Scientist: How does a helical binder cover a greasy patch that is hemmed in by acids? That is the problem posed by this site on a response regulator receiver domain-containing protein from Sphingomonadales.

The target sequence is MQTFLILEDEPLIAMDLKMAFEDAGYAAVTTIDNSEAISCIEQSNIEGAILDVSLGGGETCRKTADCLSERKIPFILHTGDLDRVGESLRAIDAPVIAKPRPADDVIAALLTLLGSTKPPVETH

The starting minibinder, with 63 residues, is NEEEEILEQLQIFDRMARKIKRGGDPERLRELKELMREYIDQLPPEQKEYFREKFRKILKKLA

Structure prediction before any mutation:
Amino acid sequence: MQTFLILEDEPLIAMDLKMAFEDAGYAAVTTIDNSEAISCIEQSNIEGAILDVSLGGGETCRKTADCLSERKIPFILHTGDLDRVGESLRAIDAPVIAKPRPADDVIAALLTLLGSTKPPVETH
Amino acid sequence: NEEEEILEQLQIFDRMARKIKRGGDPERLRELKELMREYIDQLPPEQKEYFREKFRKILKKLA
Repeated sequence: MQTFLILEDEPLIAMDLKMAFEDAGYAAVTTIDNSEAISCIEQSNIEGAILDVSLGGGETCRKTADCLSERKIPFILHTGDLDRVGESLRAIDAPVIAKPRPADDVIAALLTLLGSTKPPVETH
Repeated sequence: NEEEEILEQLQIFDRMARKIKRGGDPERLRELKELMREYIDQLPPEQKEYFREKFRKILKKLA
């Protein structure tokens, strides 16, 4: 079963996304900060991620995004503050989705990204 | 605006709770109620009781 990472410090938004993954037949792990997210990436087979840009304490998801990029794990940025993406996450090559957005649409964007990053298979 | 943000969380709760109830998953509904209650309990004292009452009204309609 494919497992996805959610980095989101608002618990209801995190559960909304988790439910959307589970309803689509996937597993999801919710995390609230960079340290927890990075530990999850190191300890599990994470196939993709949704990252809230702005975290508690004035932190951004930068550390988690860098960790995912090093491992070539696709992710999308999920933010209420597009200006902060340009300021803090410069040079991150990931799709950006503005809040609010239905959780089903957010996970669909990630799943589409996964489909476009998989190597072609010999099938017809 | 902190108040707008809290109202958004209540709207998310309401939508999710109705979806879960339609799906017949009482364990997930209980988990969701606990998350919202904990969120409200962390609010500043001047807002806490006001949003507890709004939450209670949503729960009443949900029953």

Colleague: The target offers a hydrophobic strip of Pro11, Leu12, Met15 and Met19, bordered by Glu10, Asp16, Glu22 and Asp23. The binder's first two helices lie against it. Every structure and effect here is computed rather than measured, with effects judged by how a prediction model scores the interface. Each variant is compared with the baseline, the best design so far.

Scientist: What happens with phenylalanine in place of the binder's Ile20 and tryptophan in place of its Met36?

Colleague: The predicted effect is strongly negative. Ile20 rests on target Met19 and Met36 on target Leu12, but the variant cannot be placed reliably. Two large rings may crowd the interface, though neither can be blamed individually.

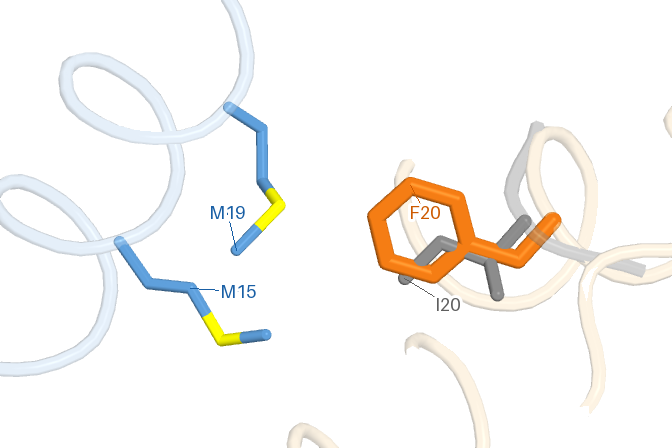
Phenylalanine in place of Ile20, near target Met15 and Met19, with the old side chain gray, the new one orange and target residues blue. Only one of the repeated predictions is pictured each time, with dashes for its possible hydrogen bonds; the text follows the consensus of the predictions, so the two can differ.

Scientist: And arginine in place of Gln9, with phenylalanine in place of Met16?

Colleague: That variant is far inferior by the score, and its binding position is uncertain. In the baseline, Gln9 touches target Leu12, while Met16 lies among target Leu12, Met15, Asp16 and Met19. A rigid ring might fit poorly in so enclosed a spot, but the arginine could also be responsible.

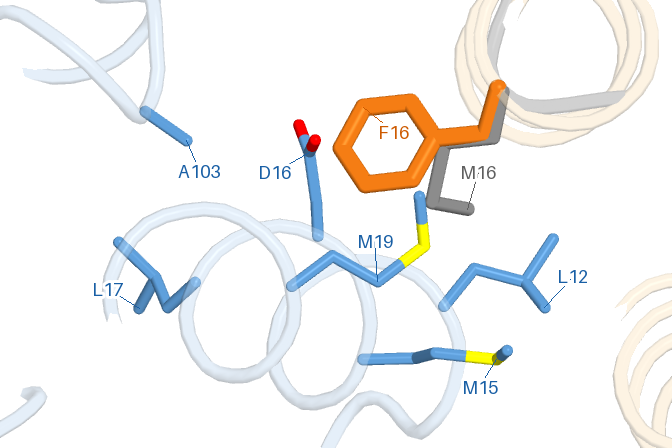
Phenylalanine in place of Met16, laid onto the earlier design's pose, with target Leu12, Met15, Asp16 and Met19 among the residues drawn.

Scientist: What about glutamine in place of Arg28?

Colleague: The predicted effect is negative. Arg28 lies against target Met15 and forms a salt bridge with Glu22, whereas the variant has no dependable docking arrangement. Glutamine is shorter and neutral, so it probably lacks both the reach and the charge for that job.

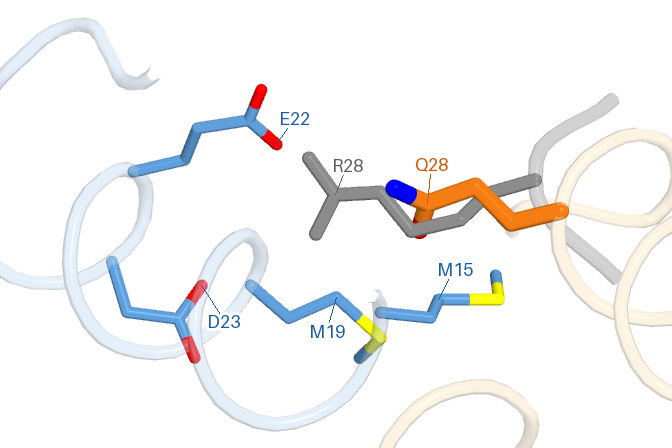
Glutamine in place of Arg28, near target Met15, Met19, Glu22 and Asp23.

Scientist: How does arginine in place of Lys19 fare, together with histidine in place of Leu32?

Colleague: It is much inferior by the score. Lys19 pairs with target Asp23 and Leu32 covers target Met15, but the variant's placement is unresolved. Since arginine keeps the charge, a polar histidine beside methionine is a plausible cause, although the pair does not isolate it.

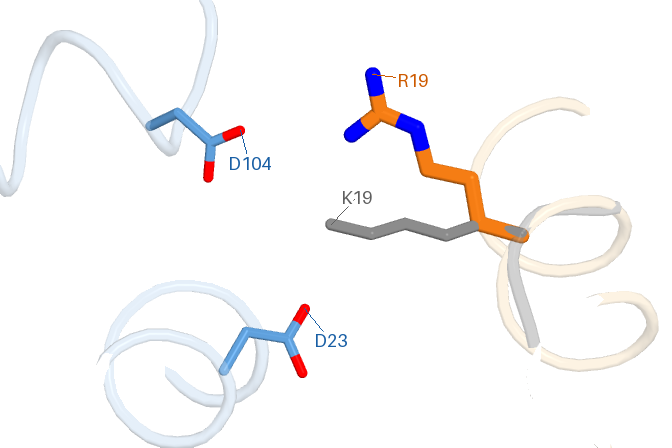
Arginine in place of Lys19, laid onto the earlier design's pose, near target Asp23 and Asp104.

Scientist: Suppose we have tyrosine in place of Ile12 and lysine in place of Arg28?

Colleague: A large negative effect is predicted, with no trustworthy model of the complex. Binder Ile12 fits against target Leu12 and Asp16, where tyrosine may be too bulky. Lysine stays positive but lacks the broad, flat group that arginine presents to target Glu22. Either could matter.

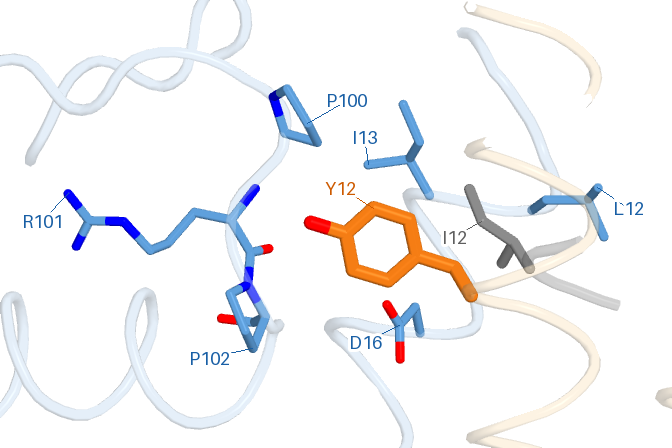
Tyrosine in place of Ile12, with target Leu12, Ile13, Asp16 and Pro100 among the residues drawn.

Scientist: What does histidine in place of Gln9 do?

Colleague: The predicted effect is strongly positive, and this becomes the baseline. Histidine touches target Leu12 as glutamine does, but its surroundings shift. Binder Phe13 and Leu35 gain contact with Leu12, and Lys19 gains a salt bridge to target Asp104, while Arg28 and Leu32 loosen from target Met15. The compact ring may seat the helices better around Leu12.

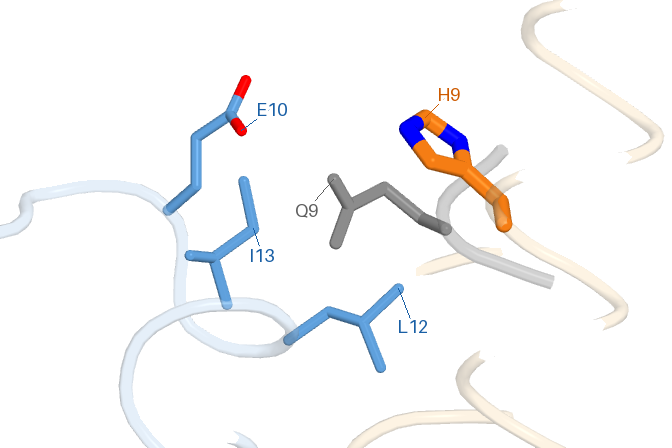
Histidine in place of Gln9, beside target Glu10, Leu12 and Ile13.

Scientist: And valine in place of Leu32, with isoleucine in place of Leu35?

Colleague: This variant is superior by the score, so both substitutions carry forward. Val32 sits against target Met15, which Leu32 now only grazes, and Ile35 keeps the contacts with target Pro11, Leu12 and Met15. His9 gains a hydrogen bond to target Glu10, though the salt bridges from Lys19 to target Asp104 and from Arg28 to target Asp23 disappear. Side chains that branch near the backbone may fit this strip more closely, but the credit belongs to the pair.

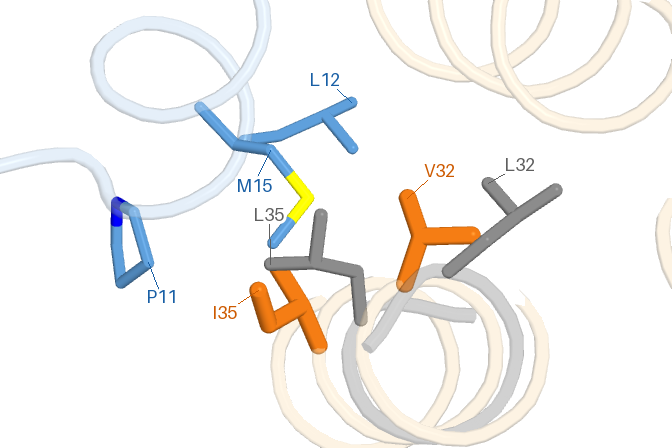
Valine in place of Leu32 and isoleucine in place of Leu35, against target Pro11, Leu12 and Met15.

Scientist: What comes of leucine in place of Phe13?

Colleague: The predicted effect is sharply negative. Phe13 touches target Leu12, and with leucine the binder finds no well-defined position. That contact hardly explains so large a loss, so the ring may also support the binder's own helices.

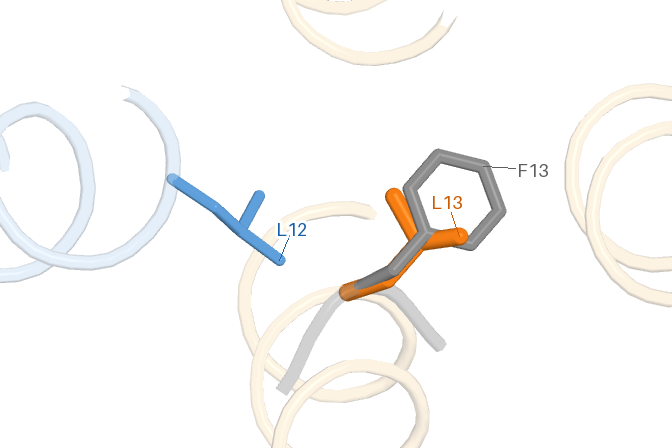
Leucine in place of Phe13, near target Leu12.

Scientist: How about leucine in place of Met16?

Colleague: Its predicted effect is positive, and it joins the baseline. Leu16 keeps the contacts with target Met15, Asp16 and Met19 and gives up the one with Leu12. The contacts alone do not explain the gain. Leucine favors helices and is less flexible than methionine, which may give a better-defined fit.

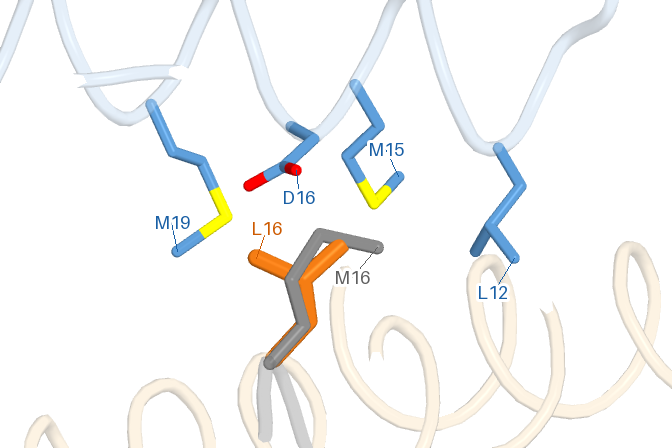
Leucine in place of Met16, among target Leu12, Met15, Asp16 and Met19.

Scientist: What is the result of tyrosine in place of Arg15 and threonine in place of Ile35?

Colleague: By the score, it is far inferior. Arg15 forms a salt bridge with target Asp16, which tyrosine only brushes. Thr35 still meets target Pro11 and Leu12, but brings a hydroxyl to a nonpolar surface. The lost charge pair and the weaker hydrophobic cover could both contribute.

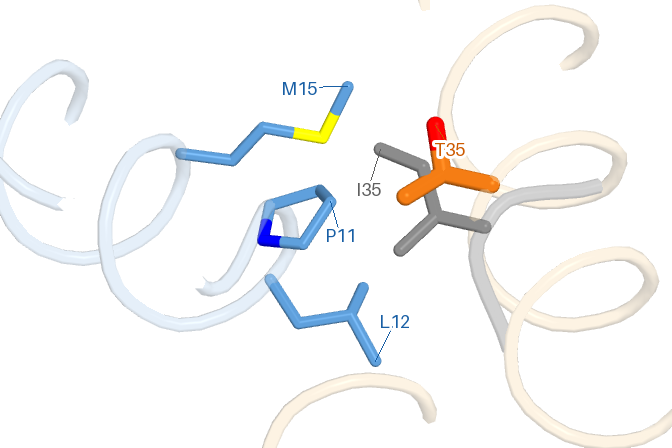
Threonine in place of Ile35, near target Pro11, Leu12 and Met15.

Scientist: And phenylalanine in place of His9, with isoleucine in place of Val32?

Colleague: The prediction is a negative effect. Phe9 touches target Leu12 and Ile13 but cannot hydrogen bond to Glu10, and Ile32 reaches Leu12 as well as Met15. Binder Tyr39 gains hydrogen bonds to Glu10 and the Leu12 backbone, while binder Glu8 leaves target Pro100 and Glu31 leaves Met15. The new contacts apparently do not make up for those lost.

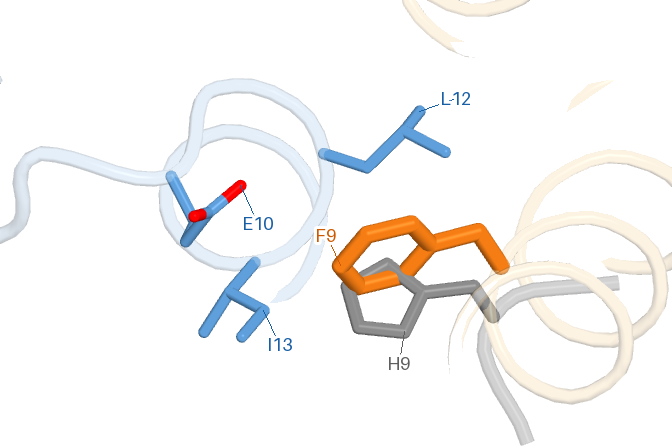
Phenylalanine in place of His9, beside target Glu10, Leu12 and Ile13.

Scientist: What about glutamate in place of Lys54?

Colleague: The predicted effect is essentially neutral, and the baseline keeps lysine. This position is on the binder's third helix, and neither residue makes lasting contact with the target, which probably explains why reversing the charge matters so little.

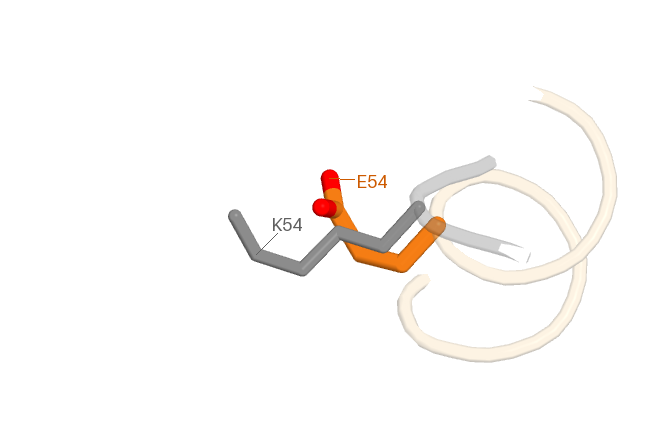
Glutamate in place of Lys54, with no target residue close enough to be drawn.

Scientist: How does valine in place of Ile20 compare?

Colleague: It is inferior by the score. Both residues touch target Met19, but valine is one carbon smaller and presumably covers it less fully. A contact can persist while its quality declines.

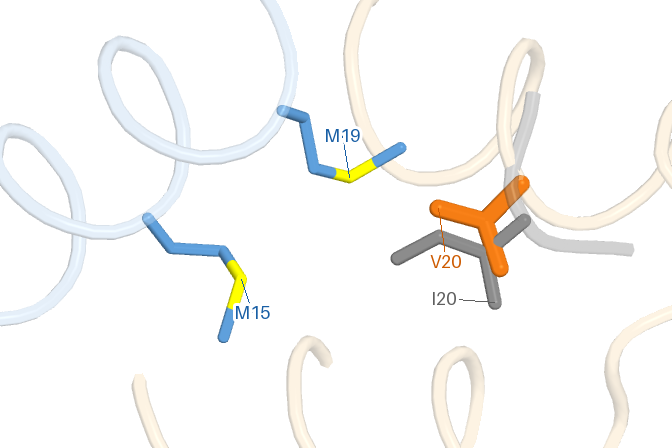
Valine in place of Ile20, near target Met15 and Met19.

Scientist: And asparagine in place of Glu8?

Colleague: The score is about level, so Glu8 stays. Glutamate leans on target Pro100, which the shorter asparagine scarcely reaches. This contact at the rim seems to contribute little.

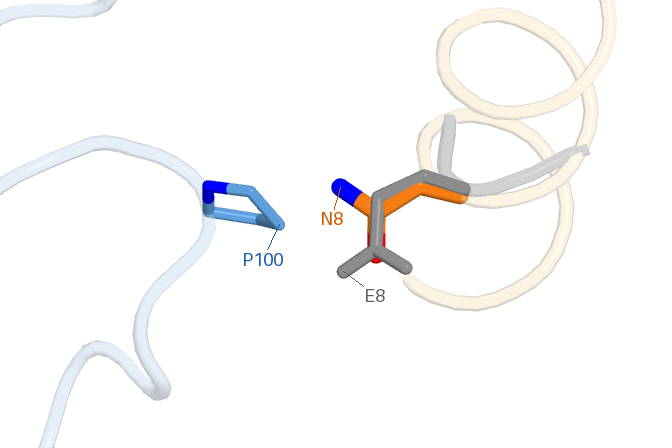
Asparagine in place of Glu8, near target Pro100.

Scientist: What happens with tryptophan in place of Arg28?

Colleague: The predicted effect is heavily negative. In this baseline, Arg28 lies across target Met15 and Met19 and pairs with Glu22. Tryptophan touches target Lys18 and Met19 but loses the salt bridge and Met15, and binder Glu31 loses Met15 too. Taken with the glutamine result, this suggests the position needs a long side chain with a positive tip.

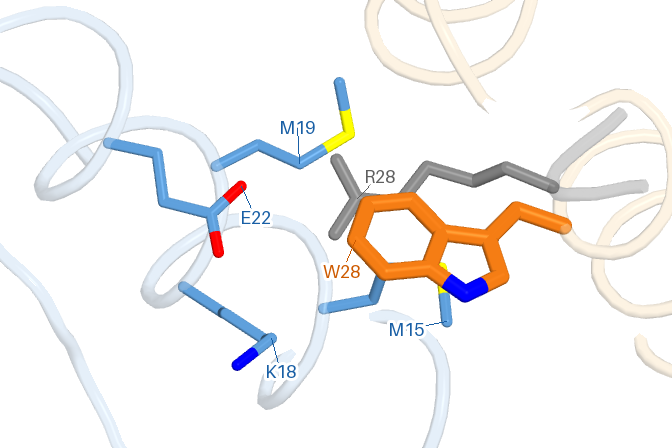
Tryptophan in place of Arg28, near target Met15, Lys18, Met19 and Glu22.

Scientist: What does alanine in place of Phe13 give?

Colleague: A variant that is far inferior by the score. In this baseline Phe13 only skims target Leu12, as does alanine, and binder Met36 even gains contact with Leu12. The contacts do not account for the loss. As with leucine here, a smaller side chain may leave the binder's helices poorly supported.

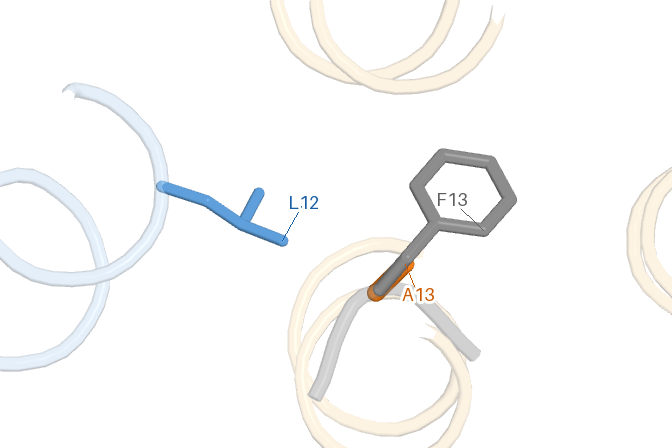
Alanine in place of Phe13, near target Leu12.

Scientist: And lysine in place of His9?

Colleague: The predicted effect is negative. Lysine keeps the contact with target Leu12 and trades the hydrogen bond to Glu10 for a salt bridge, while binder Glu5 no longer sits near the like charge of Glu10. That sounds favorable, so the contacts leave the result unexplained. Histidine's compact, polar ring may suit this boundary between acid and hydrophobe better than a flexible chain.

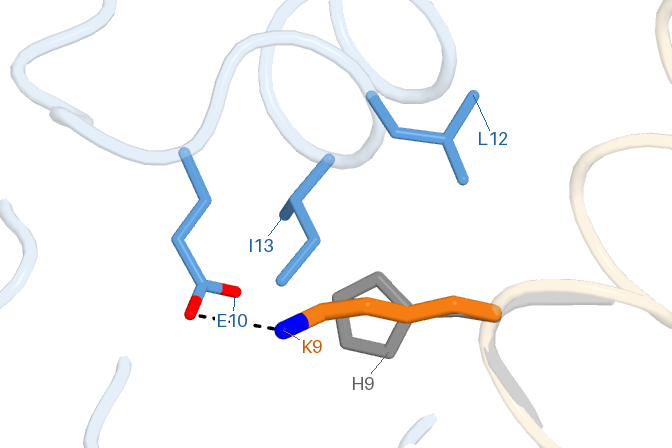
Lysine in place of His9, beside target Glu10, Leu12 and Ile13.

Scientist: Which design is the best overall?

Colleague: The one with histidine in place of Gln9, leucine in place of Met16, valine in place of Leu32 and isoleucine in place of Leu35. It is far superior to the start by the score, and its interface is predicted with confidence.

Its sequence is NEEEEILEHLQIFDRLARKIKRGGDPERLREVKEIMREYIDQLPPEQKEYFREKFRKILKKLA

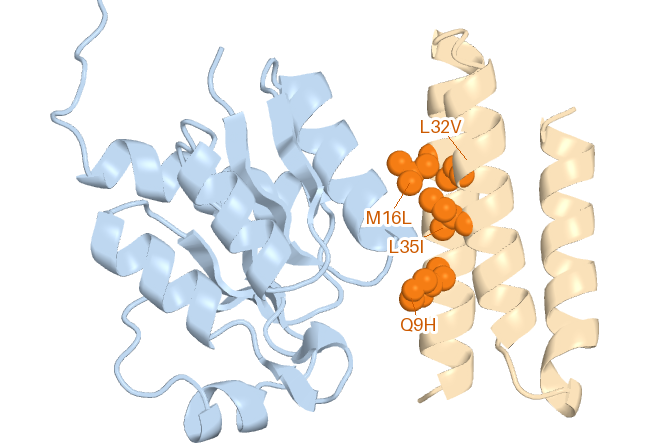
The whole final complex, with the target pale blue, the binder pale orange and the side chains that differ from the start as orange spheres.

Scientist: So what does this target want from a binder?

Colleague: The predictions favor medium-sized aliphatic side chains over the hydrophobic strip, supplied by binder Ile12, Leu16, Ile20, Val32 and Ile35. Around them, they favor positive residues facing the acids: binder Arg15 to target Asp16, Lys19 to Asp23 and Arg28 to Glu22, with Arg28 the only one varied on its own. Binder position 9 does best with histidine, which meets both target Glu10 and Leu12, and position 13 with phenylalanine, despite its slight contact. Positions 8 and 54 tolerate the substitutions tried.

The predictions argue against shrinking Phe13 or Ile20, removing the charge of Arg28, or assuming that a new salt bridge must help. They also suggest caution with bulky aromatics or polar groups on the strip, although that evidence comes mostly from paired substitutions.